# Nanobody variants against holo-[acyl-carrier-protein] synthase

The starting design is a nanobody (VHH) modelled across a patch of helices and a neighbouring loop on holo-[acyl-carrier-protein] synthase from the Terrabacteria group. All structures and binding outcomes here come from computation, and none has been measured.

Target sequence: MLRTGVDIIEIERVRAAIDAHGERFLRRVYTEAELACCGDRVESLAARFAAKEAVAKALGIGVWREGVGWTDIEVLRNECGAPVLHLHGAAAALAAEQGLVTWSLSLSHHRTQAVAFVIAMGET

Starting nanobody: EVQLVESGGGLVQPGRSLTLSCAASGSTSIIYAMGWYRQAPGKQRELVAAINDSGTEYADSVKGRFTISRDNAKNSIYLQMNSLRPEDTALYYCAENDIFDGGVYWGQGTQVTVSS

Residues are numbered sequentially along each chain, not by an antibody scheme.

The binder's A33, Y37, A50, N97 and V104 surround W64 in the target loop. In CDR3, I99 lies against target F25, V29, F49 and W70, while F100 covers target H21, R24 and F25. CDR2 adds hydrogen bonds and a salt bridge, and CDR1 contacts the helices through I30 and Y32. Each step edits the baseline, the best design so far, and is compared with it.

## Step 1: A95G and G102A

With A95G and G102A, predicted affinity is about unchanged. Binder residue 95 only grazes target W64 before and after, and residue 102 gives up a marginal contact with target R28. Neither edit is kept.

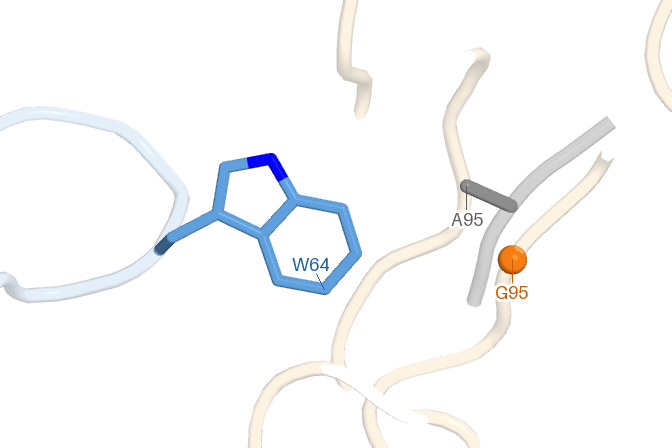
A95G beside target W64, with the old side chain in gray, the new one in orange and the target in blue. Throughout, dashed lines are the polar contacts of just the one model drawn; only those that persist from model to model count as bonds in the text.

## Step 2: A95D

A95D ranks worse and is dropped. The binder's alanine sits at the edge of target W64, and the variant cannot be placed reliably. Since glycine is tolerated here, the likely problem is added charge or bulk near the indole ring.

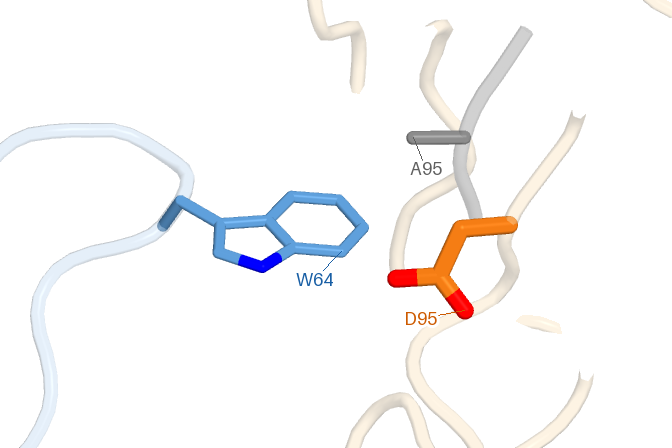
A95D next to target W64.

## Step 3: S54Y

S54Y is expected to reduce affinity, so serine stays. In CDR2, S54 hydrogen-bonds to target D7 and E53 and has a backbone hydrogen bond to target K57. The variant has no dependable pose, but an aromatic ring plausibly crowds this polar site.

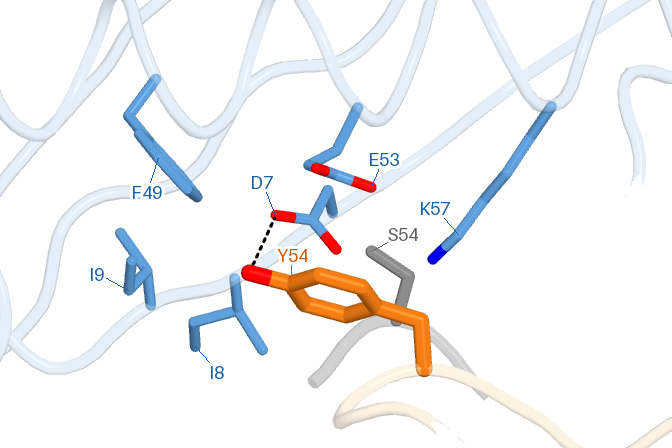
S54Y among target D7, I8, I9, F49, E53 and K57.

## Step 4: Y32Q and E57Y

The Y32Q and E57Y variant is expected to be a weaker binder and is set aside. Binder Y32 hydrogen-bonds to target E53 and rests against target R65 and W70, while binder E57 bonds to the backbone of target V63. The new contacts are uncertain, and either edit could be responsible.

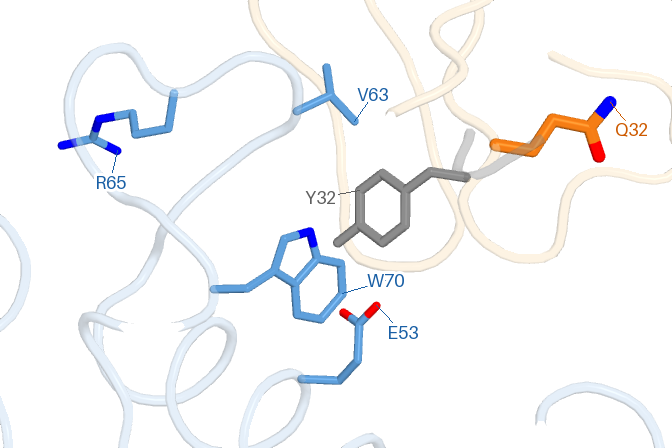
Y32Q with target E53, V63, R65 and W70.

## Step 5: I30G

I30G is predicted to boost binding and joins the baseline. The CDR1 isoleucine lies against target A17 and F25, whereas glycine merely brushes target H21. Losing contact does not explain the gain, though glycine may let the loop settle with less strain.

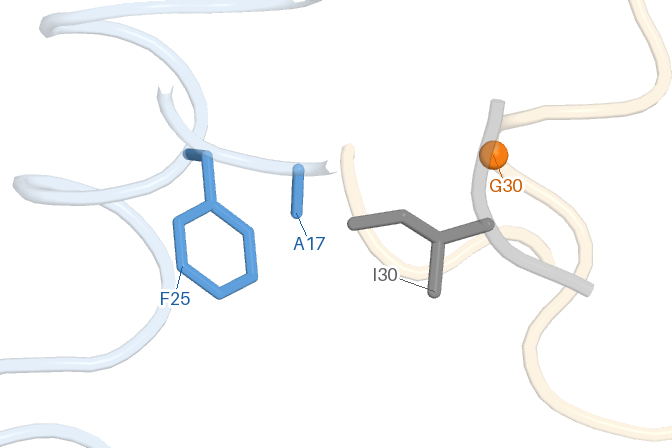
I30G near target A17 and F25.

## Step 6: N97R and I99N

Predicted affinity decreases with N97R and I99N, and neither is kept. Binder R97 preserves the asparagine's contacts with target W64. Binder N99 still reaches target R28 and W70 but loses F25, V29 and F49, a greasy patch that probably suits an amide poorly. The pose also shifts: binder I31 moves onto target R13, F25 and F49, while binder S29 and Y32 lose hydrogen bonds. The effects of the two edits cannot be separated.

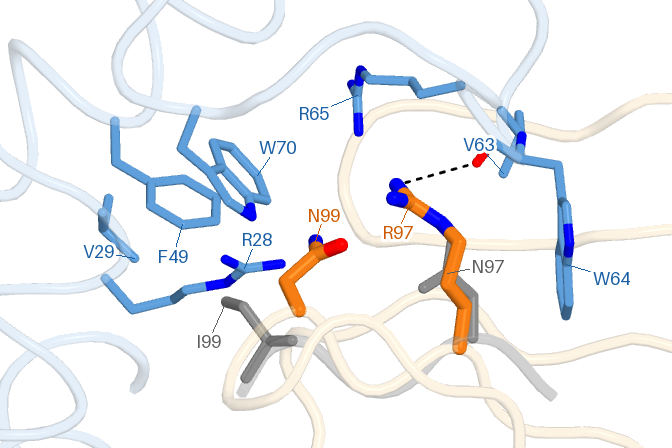
N97R and I99N with target R28, V29, F49, W64 and W70.

## Step 7: N52D

N52D ranks far worse, leaving the baseline as it is. In CDR2, N52 rests on target V63, and the aspartate variant finds no convincing placement. The two side chains are nearly the same size, which points to charge or the lost hydrogen-bond donor. Repulsion from nearby target E53 is one possibility.

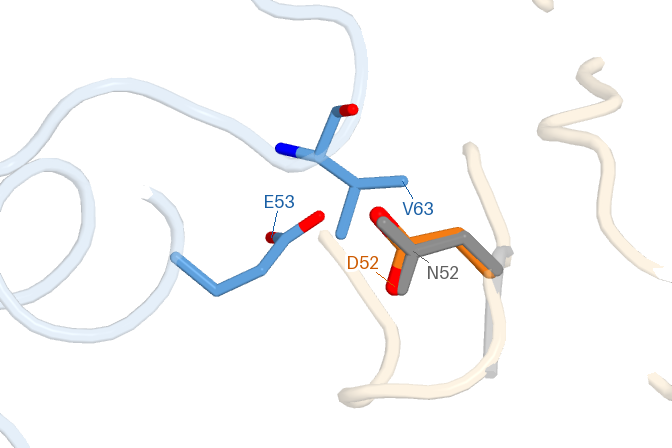
N52D laid onto the baseline pose, with target E53 and V63.

## Step 8: E96Y and V104L

Together, E96Y and V104L are expected to enhance affinity greatly, and both are carried forward. Binder residue 96 still only skims target W64, and residue 104 still presses against it. Elsewhere, binder F100 gains a backbone hydrogen bond to target R28, and binder A95 loses its packing against W64. Leucine may fit the indole better, or replacing the glutamate may steady CDR3, but neither edit is tested alone.

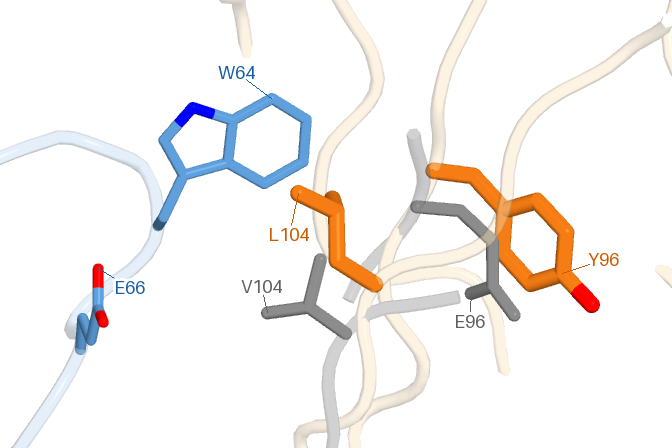
E96Y and V104L with target W64 and E66.

## Step 9: I99G and L104V

I99G with L104V is predicted to diminish binding sharply, and the pair is discarded. The variant's pose is unresolved. Glycine removes the binder side chain that meets target F25, F49 and W70, probably leaving a hydrophobic gap. The return to valine beside target W64 may also contribute.

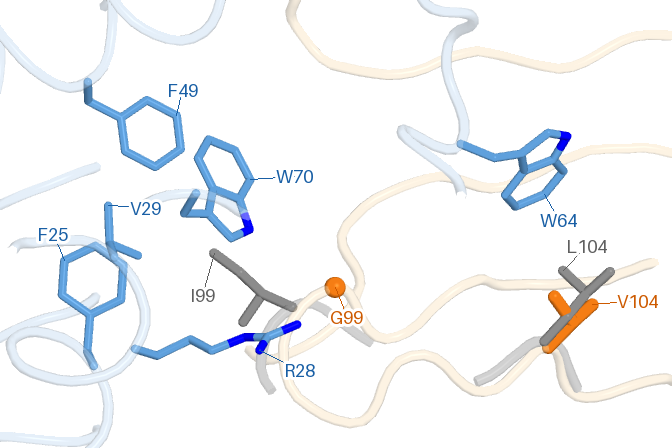
I99G and L104V overlaid on the baseline pose, with target F25, R28, V29, F49, W64 and W70.

## Step 10: M34W

M34W is expected to give a much weaker binder, so methionine remains. Both residues have only a glancing contact with target W64. Binder I99 gains contact with target V29, but binder N97 loses its bond to the W64 backbone and binder F100 stops packing against target R28. Residue 34 usually points into a nanobody's core, so tryptophan may distort the loops from within.

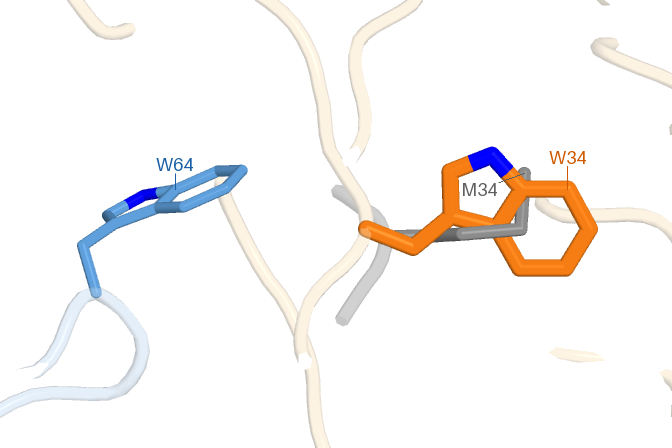
M34W near target W64.

## Step 11: S54R

Predicted affinity decreases steeply with S54R, which is not kept. The arginine gains a salt bridge with target E53 and hydrogen bonds to the backbone of target I61 and G62. However, it gives up serine's bonds to target D7 and K57 and brings positive charge close to target R65. Binder D53, N97 and F100 also lose contacts. As with tyrosine, a large residue seems a poor fit here.

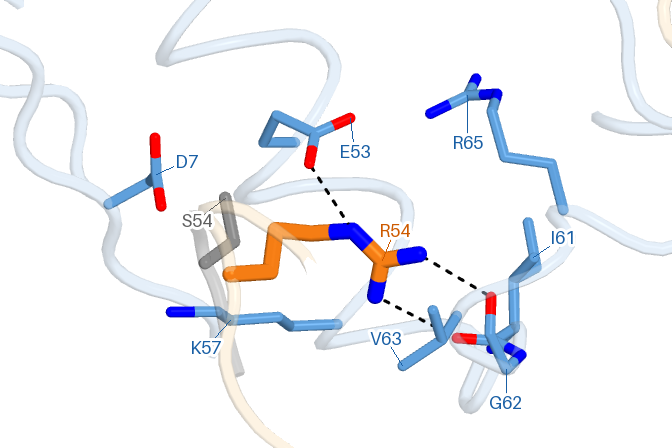
S54R among target D7, E53, K57, I61, G62 and R65.

## Step 12: N52Y and F100L

The combination of N52Y and F100L ranks far worse and is dropped. In the baseline, binder N52 touches target V63 and bonds to its backbone, while binder F100 spreads over target H21, R24, F25 and R28. No trustworthy pose emerges for the variant. Tyrosine may crowd the target loop, leucine may cover too little of the helix, or both.

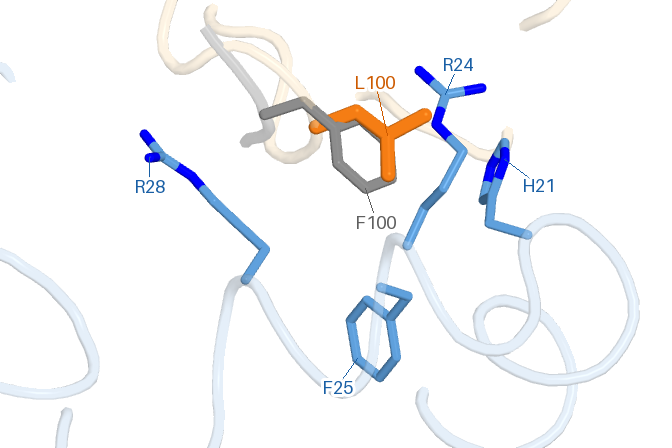
F100L against target H21, R24, F25 and R28.

## Step 13: E57K and N97S

E57K and N97S are expected to reduce affinity substantially, so the baseline holds. Binder K57 touches target G62 and forms a salt bridge with target E66, but loses the glutamate's hold on target V63. Binder S97 stays against target W64 without bonding to its backbone, and binder F100 loses packing against target R28. The new salt bridge apparently cannot offset these losses.

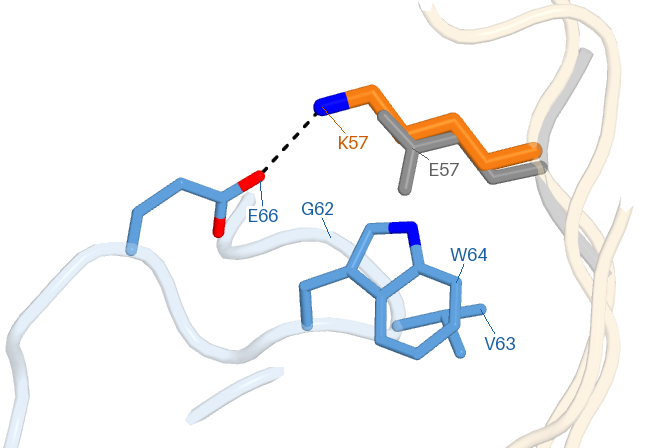
E57K with target G62, V63, W64 and E66.

## Step 14: E57D and G102D

With E57D and G102D, predicted affinity increases, and both enter the baseline. The binder's shorter D57 retains the hydrogen bond to the target V63 backbone and adds contact with target G62. Binder D102 forms a salt bridge with target R28, which glycine hardly reaches, and binder I99 picks up target V29. These gains seem to outweigh the backbone hydrogen bonds lost by binder N97 and F100, though each edit's share is unknown.

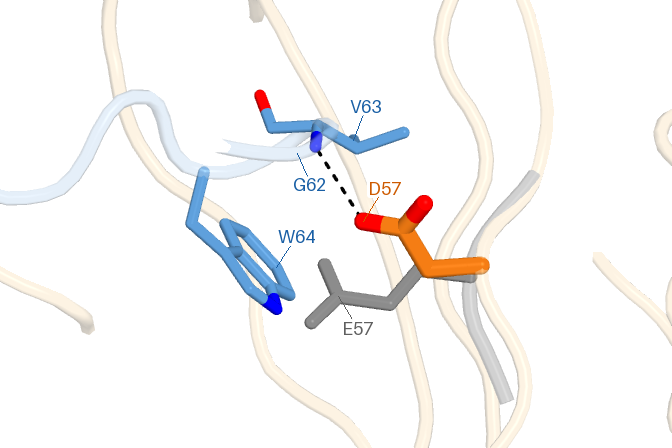
E57D beside target G62, V63 and W64.

## Step 15: A33D and G35W

A33D plus G35W is predicted to diminish binding severely, and neither is retained. Binder A33 lies against target W64, with binder G35 at its margin. The variant's placement is uncertain, but both a charge and a bulky ring could disrupt the pocket that receives the target's tryptophan.

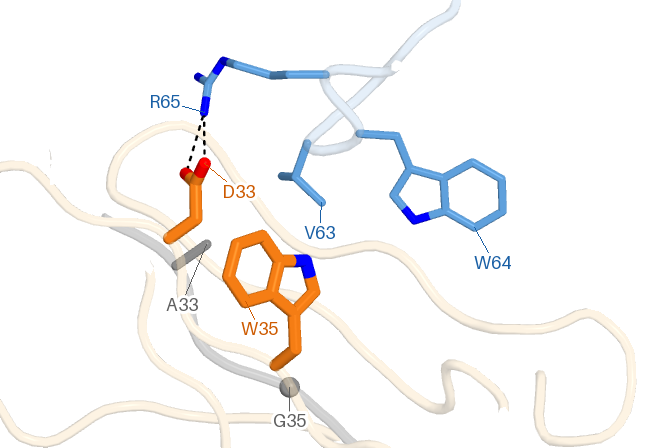
A33D and G35W with target V63, W64 and R65.

## Step 16: N97Y

The N97Y variant is expected to be a weaker binder, so asparagine stays. The CDR3 tyrosine maintains contact with target W64 and extends to target R65, while binder L47 also meets W64. These added contacts do not account for the decline.

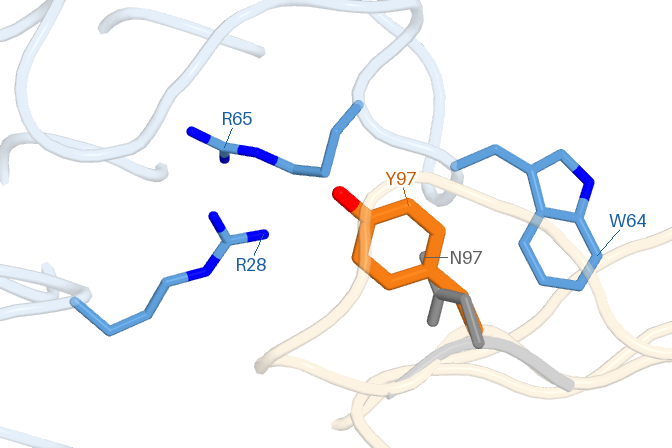
N97Y with target R28, W64 and R65.

## Step 17: A50Y

A50Y ranks far worse and is left out. The binder's alanine fits against target V63 and W64, and the variant yields no reliable pose. Tyrosine probably takes up space that the target loop needs.

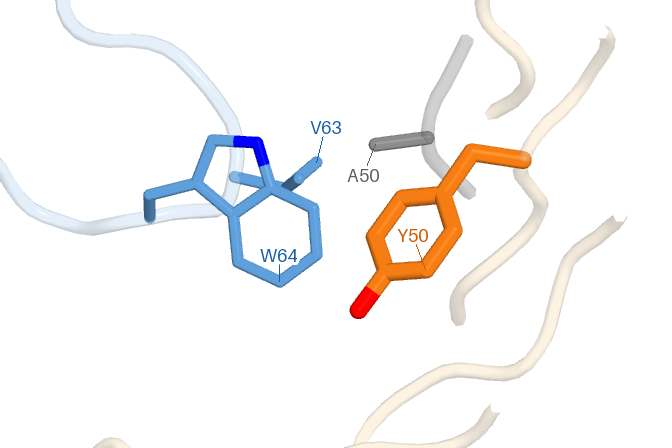
A50Y beside target V63 and W64.

## The design with I30G, E57D, E96Y, G102D and V104L

The baseline from step 14 is the best design overall. It ranks far better than the start, and its interface is modelled with confidence.

Final nanobody: EVQLVESGGGLVQPGRSLTLSCAASGSTSGIYAMGWYRQAPGKQRELVAAINDSGTDYADSVKGRFTISRDNAKNSIYLQMNSLRPEDTALYYCAYNDIFDDGLYWGQGTQVTVSS

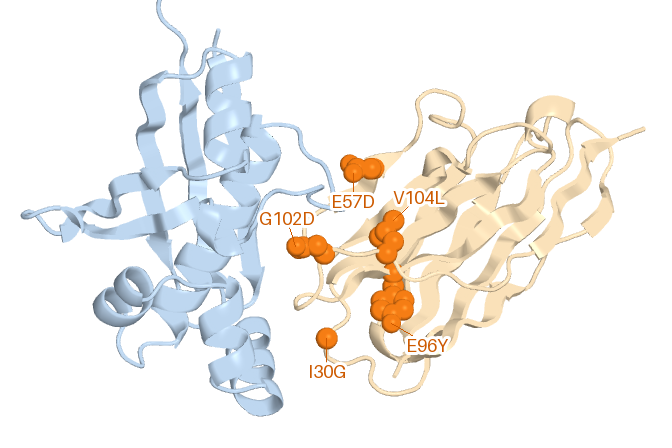
The final complex, with the target in pale blue, the binder in pale orange and side chains that differ from the start as orange spheres.

## What this target wants from a binder

The predictions favor an uncharged pocket around target W64, formed by binder A33, Y37, A50, N97 and L104. Small residues at 33, 35, 50 and 95 appear to leave room for the ring. L104 is favored together with Y96.

On the target helices, the preferred designs keep hydrophobic I99 against target F25, V29, F49 and W70, along with the binder's aromatic F100 and Y32. At binder position 30, glycine ranks above isoleucine despite making less contact.

At the polar edges, the predictions favor compact side chains: neutral N52 on target V63, S54 bonded to target D7 and K57, and the unedited D53 paired with target R13. Binder D57 and D102, favored as a pair, meet the target's V63 backbone and R28, respectively.

The clearest things to avoid in the binder are bulk at 34, 50 and 54, tyrosine at 97, and negative charge at 52 and 95. Extra contacts alone are a poor guide, since S54R and N97Y both add some and still lower predicted affinity.